# Side-chain swaps in an antibody Fv directed at a DUF2384 protein

The target was a bacterial DUF2384 domain-containing protein.

Target sequence: MQSLKNEIITPEMKEIKLMIAQTVAQRNSLKKQMQNWYDEHPREHFPSMRDLMLVDATLSKLDSFYKRLWDYNNL

Starting Fv, numbered sequentially along each chain: VH: QVQLVQSGAEVKKPGASVKVSCKASGYHFIFSIINWVRQAPGQGLEWMGDINLFLDEIQYDKKFQGRVTMTRDTSISTAYMELSRLRSDDTAVYYCARVLTAYSLEGGMDVWGQGTTVTVSS VL: DIQMTQSPSFLSASVGDRVTITCRASQGIDSYVAWYQQKPEKAPKRLIYAASSLQSGVPSRFSGSGSGTEFTLTISSLQPEDFATYYCQQSYMDGVTFGQGTKLEIK

All structures and binding outcomes described here were computed, and none was measured in an assay.

## 1. Heavy Y103L

The predicted outcome of heavy Y103L for engagement of the target was an improvement. In CDR-H3, leucine rested against target Gln22 as tyrosine had, so that contact did not require a ring. Heavy Ser104 lost a hydrogen bond to target Gln26, and light Tyr32 its packing against target Gln33, leaving the gain unexplained by contacts. This variant became the baseline.

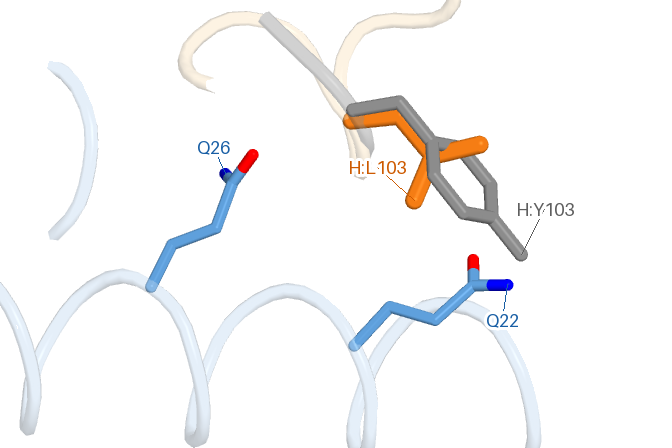
Heavy Y103L beside target Gln22 and Gln26, with the old side chain gray, the new one orange and target residues blue. Each close-up shows one of several predicted models, with close polar atoms joined by dashes; the discussion ignores those that don't recur across predictions.

## 2. Heavy I30V/L55M

With heavy I30V/L55M in place, the binder was predicted to underperform the baseline by a wide margin. Ile30 in CDR-H1 had touched target Phe65, and Leu55 in CDR-H2 had lain against target Leu54 and Ala57. The variant could not be placed reliably on the target. Both swaps preserved hydrophobicity, which suggested that shape mattered at one or both sites.

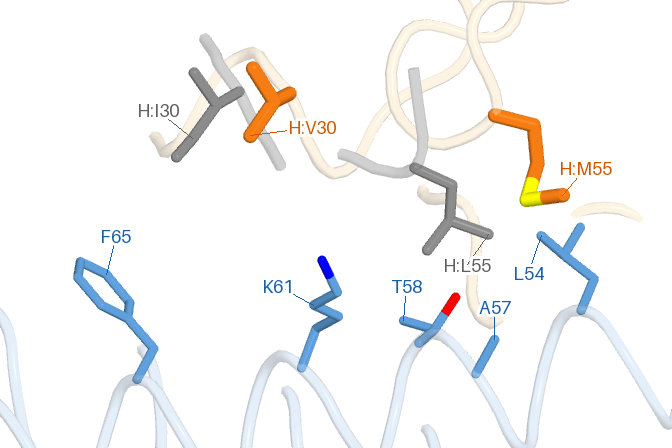
Heavy I30V/L55M with target Leu54, Ala57, Thr58, Lys61 and Phe65.

## 3. Heavy L55G and light Y92H

Heavy L55G with light Y92H greatly loosened the binder's modelled grip. Glycine removed the side chain that had met target Leu54 and Ala57, while histidine replaced a CDR-L3 tyrosine that only grazed target Pro47, Ser48 and Asp51. No dependable bound structure emerged. The loss of heavy Leu55 was again a plausible cause, although it was not isolated.

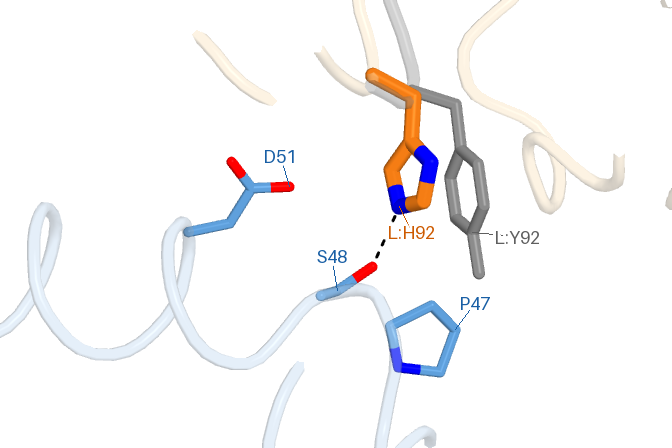
Light Y92H near target Pro47, Ser48 and Asp51.

## 4. Heavy L103N and light Y32N/M93G

With heavy L103N and light Y32N/M93G, the computed association seemed to improve. Light Asn32 in CDR-L1 preserved the hydrogen bond to target Gln33 with a smaller side chain. However, packing faded to slight contact between heavy 103 and target Gln22, and between light 93 and target Pro47. Heavy Ser104 and Leu105 also lost backbone hydrogen bonds to target Gln26. The contacts did not account for the gain, and all three swaps entered the baseline.

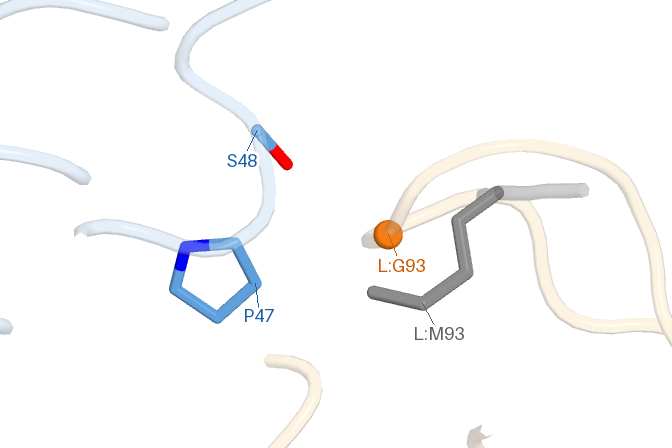
Light M93G beside target Pro47 and Ser48.

## 5. Heavy H28T/S104I

Heavy H28T/S104I was predicted to bind more tightly than the baseline. Thr28 in CDR-H1 kept the hydrogen bond that histidine had made to target Glu15. Whereas Ser104 had only brushed target Gln26, Ile104 settled against target Asp51 and Val55. Heavy Leu105 regained its backbone bond to target Gln26 and heavy Phe31 reached target Glu15, though heavy Ala102 stopped packing against target Met19. Added nonpolar contact offered a likely explanation, but neither swap was tested alone. Both were carried forward.

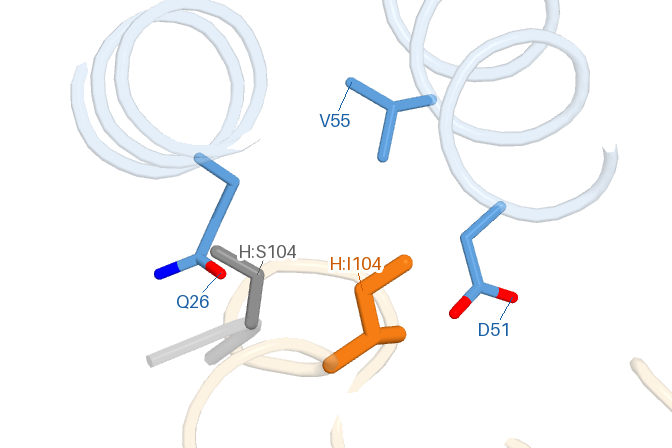
Heavy S104I with target Gln26, Asp51 and Val55.

## 6. Heavy T28I/L105D

The computed outcome of heavy T28I/L105D was a large loss of engagement. Ile28 lacked the hydroxyl with which threonine could bond to target Glu15. Asp105 put a charge where leucine had nestled against target Gln26, Ser29 and Leu30, and burying a carboxylate is generally costly. Either change could have contributed, but no trustworthy complex was obtained to show the new contacts.

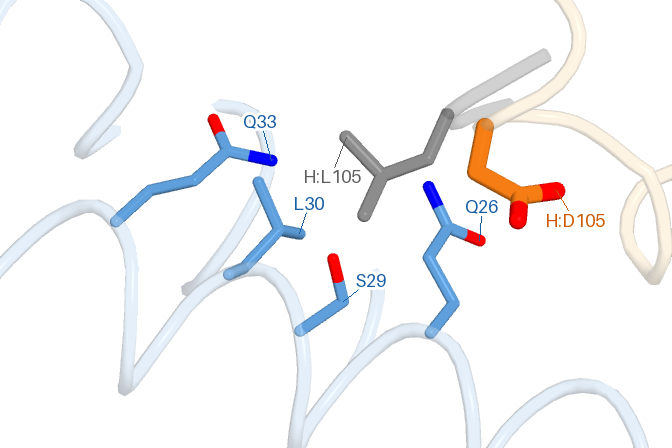
Heavy L105D near target Gln26, Ser29, Leu30 and Gln33.

## 7. Heavy F31I/T101N and light D94N

With heavy F31I/T101N and light D94N in place, predicted binding fell far below the baseline. Heavy Phe31 in CDR-H1 had covered target Glu15 and Met19, whereas isoleucine met target Met19, Leu62 and Phe65. Heavy Asn101 gained a backbone bond to target Gln26, and light 94 stayed peripheral. Losses elsewhere may have outweighed the additions: light Asn32 no longer bonded to target Gln33, and heavy Ile104 and Leu105 lost packing with target Asp51 and Ser29, respectively.

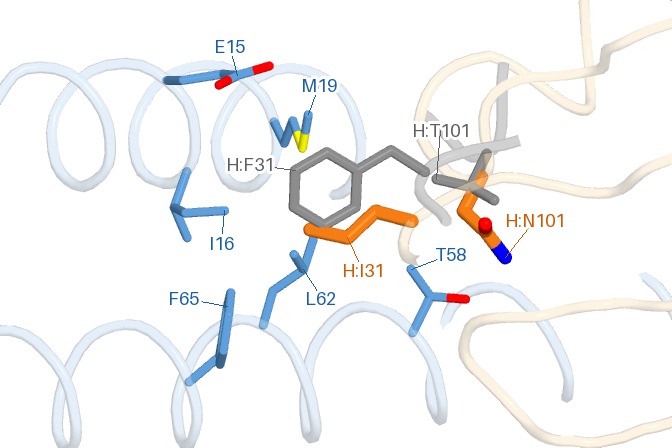
Heavy F31I/T101N among target Glu15, Met19, Thr58, Leu62 and Phe65.

## 8. Heavy N103Y/L105P and light N32Y

Heavy N103Y/L105P with light N32Y loosened the predicted grip. Both restored tyrosines added packing, heavy Tyr103 against target Gln22 and light Tyr32 against target Leu30 and Gln33. Heavy Pro105 touched target Leu30 and Asp51 but lost leucine's packing with target Gln26 and Ser29, along with the backbone bond to Gln26. Proline has no amide hydrogen and restricts the backbone, which may have suited this loop poorly.

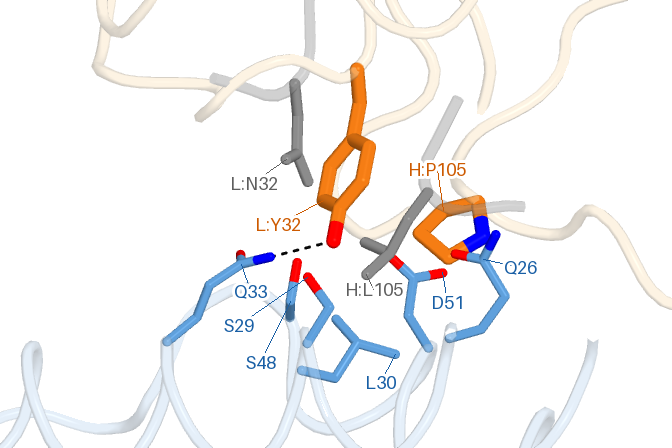
Heavy L105P and light N32Y with target Gln26, Ser29, Leu30, Gln33 and Asp51.

## 9. Heavy F31V and light N32S/Y92R

With heavy F31V and light N32S/Y92R, the modelled association deteriorated sharply. In the baseline, light Tyr92 now lay against target Trp37, Phe46 and Pro47. Arginine kept Pro47 and bonded to target Ser48, but gave up the aromatic neighbours. Light Ser32 lost the bond to target Gln33, and heavy Val31 retained target Met19 without Glu15. Every swap shed contacts, so the decline could not be assigned to one.

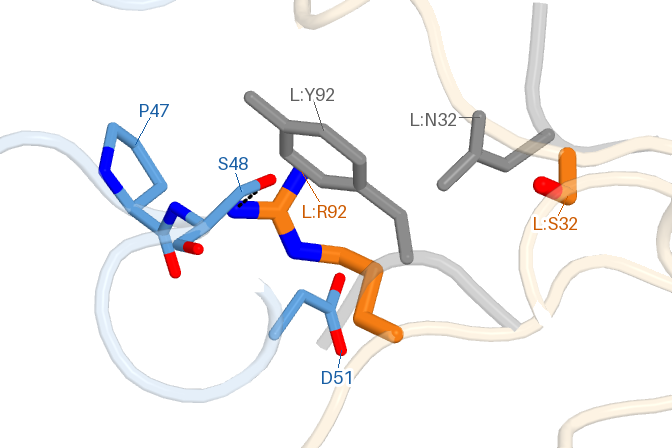
Light N32S/Y92R near target Pro47, Ser48 and Asp51, with the old binder superimposed on the new pose.

## 10. Light N32H/G93W

Light N32H/G93W was expected to bind about as tightly as the baseline. His32 maintained the hydrogen bond to target Gln33 and also leaned against it. Trp93 covered target Trp37 and Pro47, where glycine had contributed little. Heavy Ile104 and Leu105, however, lost packing with target Val55 and Ser29, respectively, perhaps cancelling any benefit. Neither swap was retained.

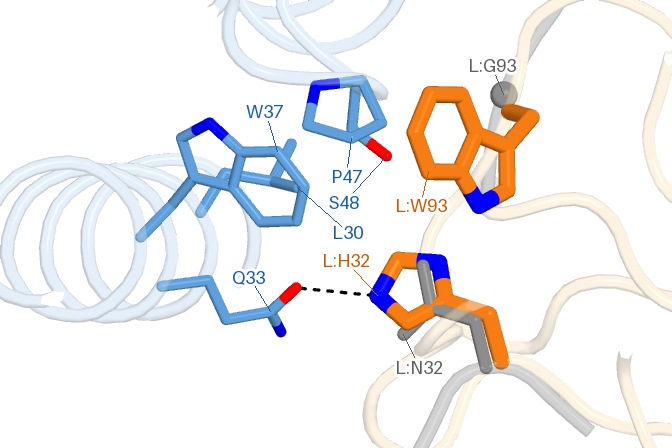
Light N32H/G93W with target Leu30, Gln33, Trp37, Pro47 and Ser48.

## 11. Heavy L105V and light N32D/D94E

Relative to the baseline, heavy L105V with light N32D/D94E made the predicted interaction much weaker. The shorter heavy Val105 held target Gln26 and Leu30 but not Ser29, and neighbouring Ile104 came away from target Asp51 and Val55. Light Asp32 lost the bond to target Gln33, possibly because a carboxylate cannot donate a hydrogen bond as an amide can. Light Glu94, like the aspartate before it, only skimmed target Arg50.

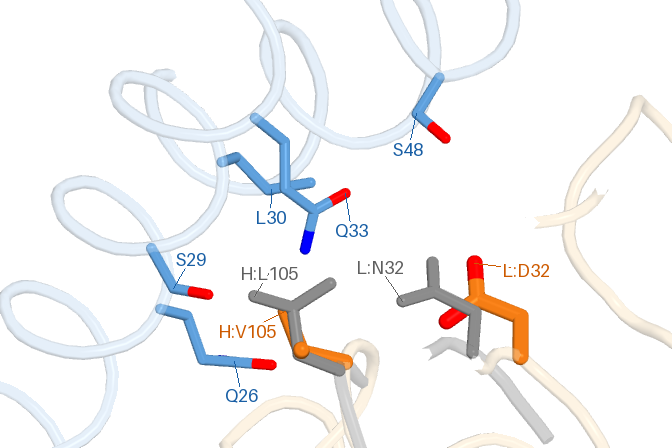
Heavy L105V and light N32D near target Gln26, Ser29, Leu30, Gln33 and Ser48.

## 12. Heavy A102Y/L105W

The modelled outcome of heavy A102Y/L105W was a loss of engagement. Tyr102 kept alanine's contact with target Gln22, adding target Met19 and a backbone bond to target Gln26. Trp105 stayed on Gln26 but left target Ser29 and Leu30. Heavy Thr28 and Phe31 both lost their hold on target Glu15, suggesting that extra bulk in CDR-H3 had shifted the seating of CDR-H1.

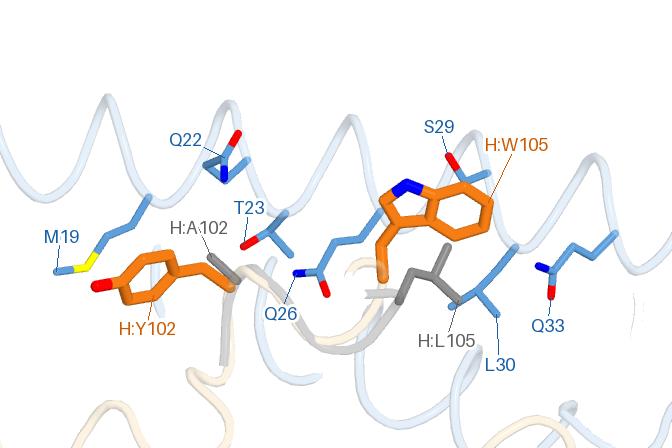
Heavy A102Y/L105W along target Met19, Gln22, Gln26, Ser29 and Leu30.

## 13. Light N32M/D94A

With light N32M/D94A in place, the binder underperformed the baseline in the prediction. Nonpolar Met32 gave up the hydrogen bond to target Gln33 and scarcely reached target Asp51. Position 94 had only marginal contact with target Arg50 before and after. Light Tyr92 also traded packing with target Trp37 for Ser48. The missing polar bond was a plausible contributor, though the swaps were not separated.

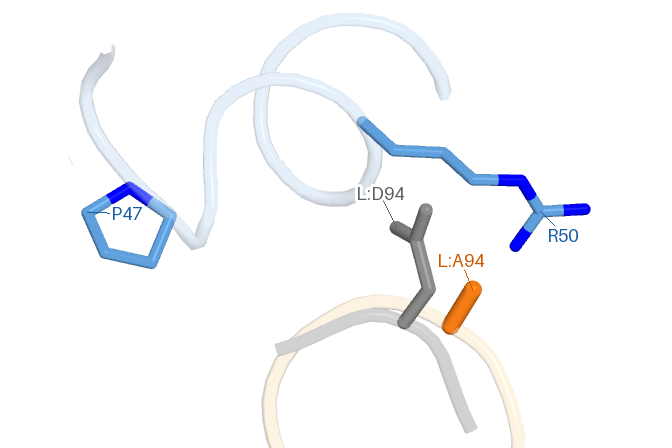
Light D94A beside target Pro47 and Arg50.

## 14. Light N32Q

With light N32Q, the computed association seemed to deteriorate. Glutamine offered the same amide one methylene farther out, yet the hydrogen bond to target Gln33 disappeared. Light Tyr92 lost target Trp37 and Phe46, and heavy Leu105 lost target Ser29. This lone swap suggested that the placement of the polar group mattered as well as its chemistry.

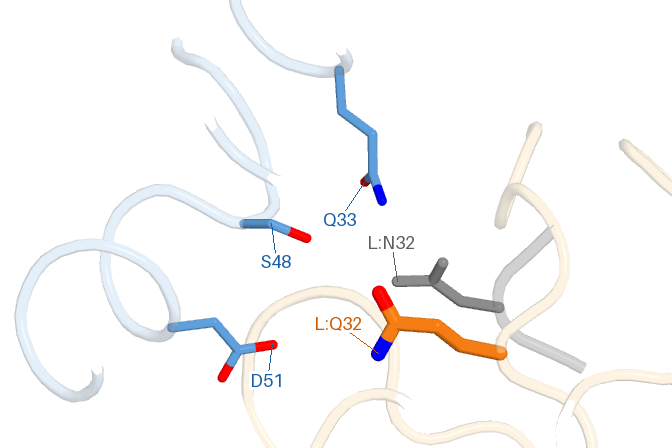
Light N32Q with target Gln33, Ser48 and Asp51.

## 15. Heavy F31R/Q59P and light D30L

Heavy F31R/Q59P with light D30L was predicted to bind far more loosely than the baseline. Heavy Arg31 brought a charge to where phenylalanine had contacted target Glu15 and Met19. Heavy Pro59 replaced a CDR-H2 glutamine bonded to target Arg50, and light Leu30 replaced an aspartate resting on target Gln33. The bound arrangement was too uncertain to show which disruption mattered most.

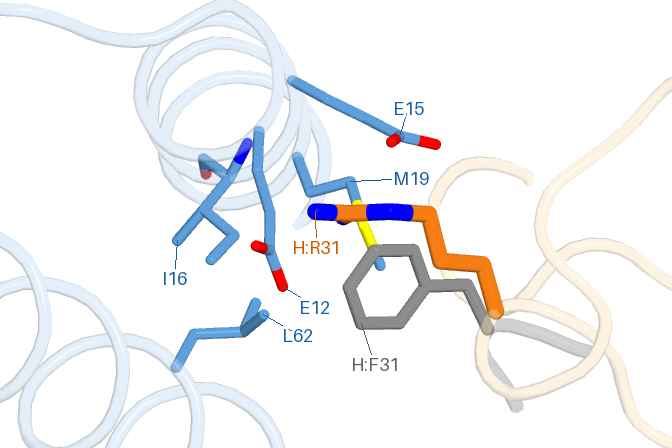
Heavy F31R near target Glu12, Glu15, Ile16, Met19 and Leu62, with the variant superimposed on the earlier design's pose.

## 16. Heavy F54L and light D30E

Relative to the baseline, heavy F54L with light D30E made the modelled interaction weaker. Heavy Leu54 in CDR-H2 still sat among target Thr58, Lys61, Leu62 and Phe65, but lacked phenylalanine's backbone bond to Lys61. Light Glu30 stayed against target Gln33, while light Asn32 lost its bond to that residue. These conservative swaps thus preserved their own packing, and the cost may have lain in hydrogen-bond geometry.

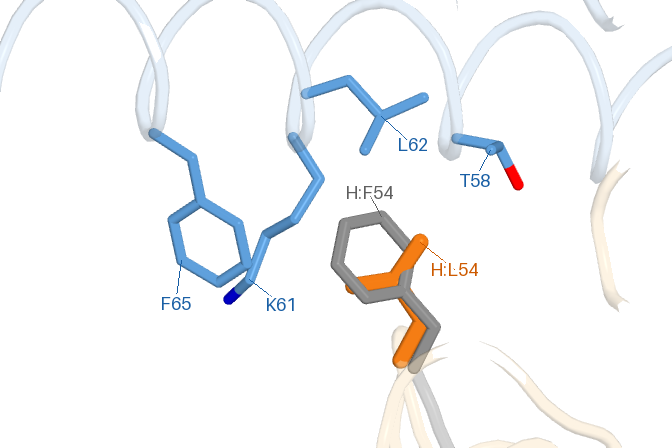
Heavy F54L among target Thr58, Lys61, Leu62 and Phe65.

## 17. Heavy T28N/E57W and light S91H

The predicted outcome of heavy T28N/E57W with light S91H was a loss of engagement. Heavy Trp57 extended a CDR-H2 contact with target Leu54 to Met53 and Ala57, and light 91 remained at the fringe of target Asp51. Heavy Asn28 made no lasting contact, and both the Thr28 bond and the heavy Phe31 packing at target Glu15 vanished. The broader hydrophobic contact apparently did not compensate.

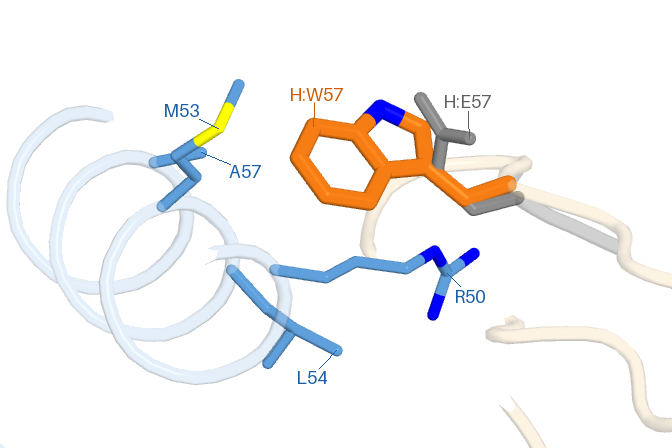
Heavy E57W with target Arg50, Met53, Leu54 and Ala57.

## 18. Heavy T101V/N103L

With heavy T101V/N103L in place, the binder was predicted to outperform the baseline. Thr101 had hardly reached target Met19, whereas valine, with a methyl in place of the hydroxyl, lay against target Thr58. Leu103 restored the packing with target Gln22 that asparagine lacked. Both new residues made backbone bonds to target Gln26, and heavy Ala102 regained target Met19. Together the swaps appeared to seat CDR-H3 more closely, and both were kept.

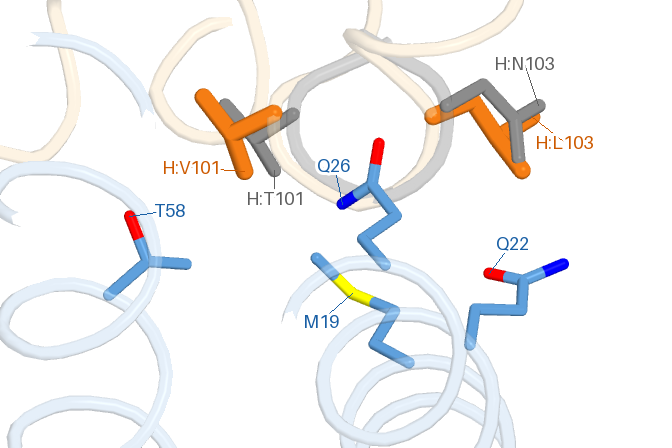
Heavy T101V/N103L with target Met19, Gln22, Gln26 and Thr58.

## The best design and what the predictions favored

Variant 18 ranked best, with predicted binding far better than the start and a confidently modelled interface. It carried heavy H28T/T101V/Y103L/S104I and light Y32N/M93G.

Final sequence: VH: QVQLVQSGAEVKKPGASVKVSCKASGYTFIFSIINWVRQAPGQGLEWMGDINLFLDEIQYDKKFQGRVTMTRDTSISTAYMELSRLRSDDTAVYYCARVLVALILEGGMDVWGQGTTVTVSS VL: DIQMTQSPSFLSASVGDRVTITCRASQGIDSNVAWYQQKPEKAPKRLIYAASSLQSGVPSRFSGSGSGTEFTLTISSLQPEDFATYYCQQSYGDGVTFGQGTKLEIK

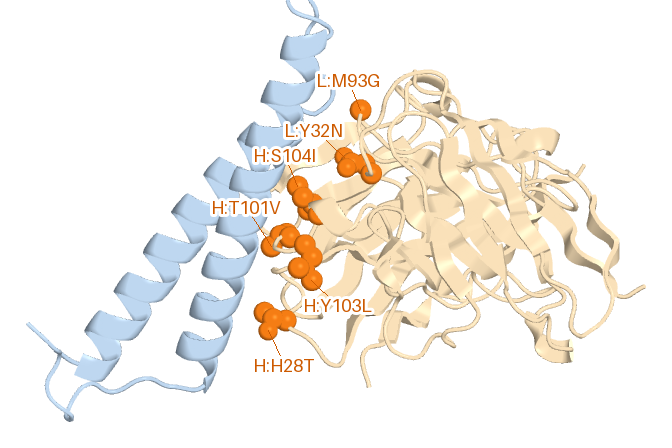
The whole final complex, with the target pale blue, the binder pale orange and side chains differing from the start as orange spheres.

The predictions favored an aliphatic CDR-H3, running Val-Ala-Leu-Ile-Leu from heavy 101 to 105. Its backbone bonded to target Gln26 while the loop packed against target Met19, Gln22, Ser29, Leu30, Asp51, Val55 and Thr58. Hydrophobic heavy Phe31, Phe54 and Leu55 covered further helical surface, including target Met19, Leu62 and Leu54, respectively. In the light chain, the preference was for aromatic Tyr92 against target Trp37, Phe46 and Pro47, and for a residue at 32 able to bond to target Gln33, such as asparagine or perhaps histidine.

The predictions disfavored every variant that replaced heavy Phe31, Phe54, Leu55 or Leu105, or light Tyr92, and every variant that lost the bond between light 32 and target Gln33. Most of these combined several swaps, so the individual preferences remained inferences. No variant that introduced a large aromatic side chain improved predicted binding, even when the ring found new contacts.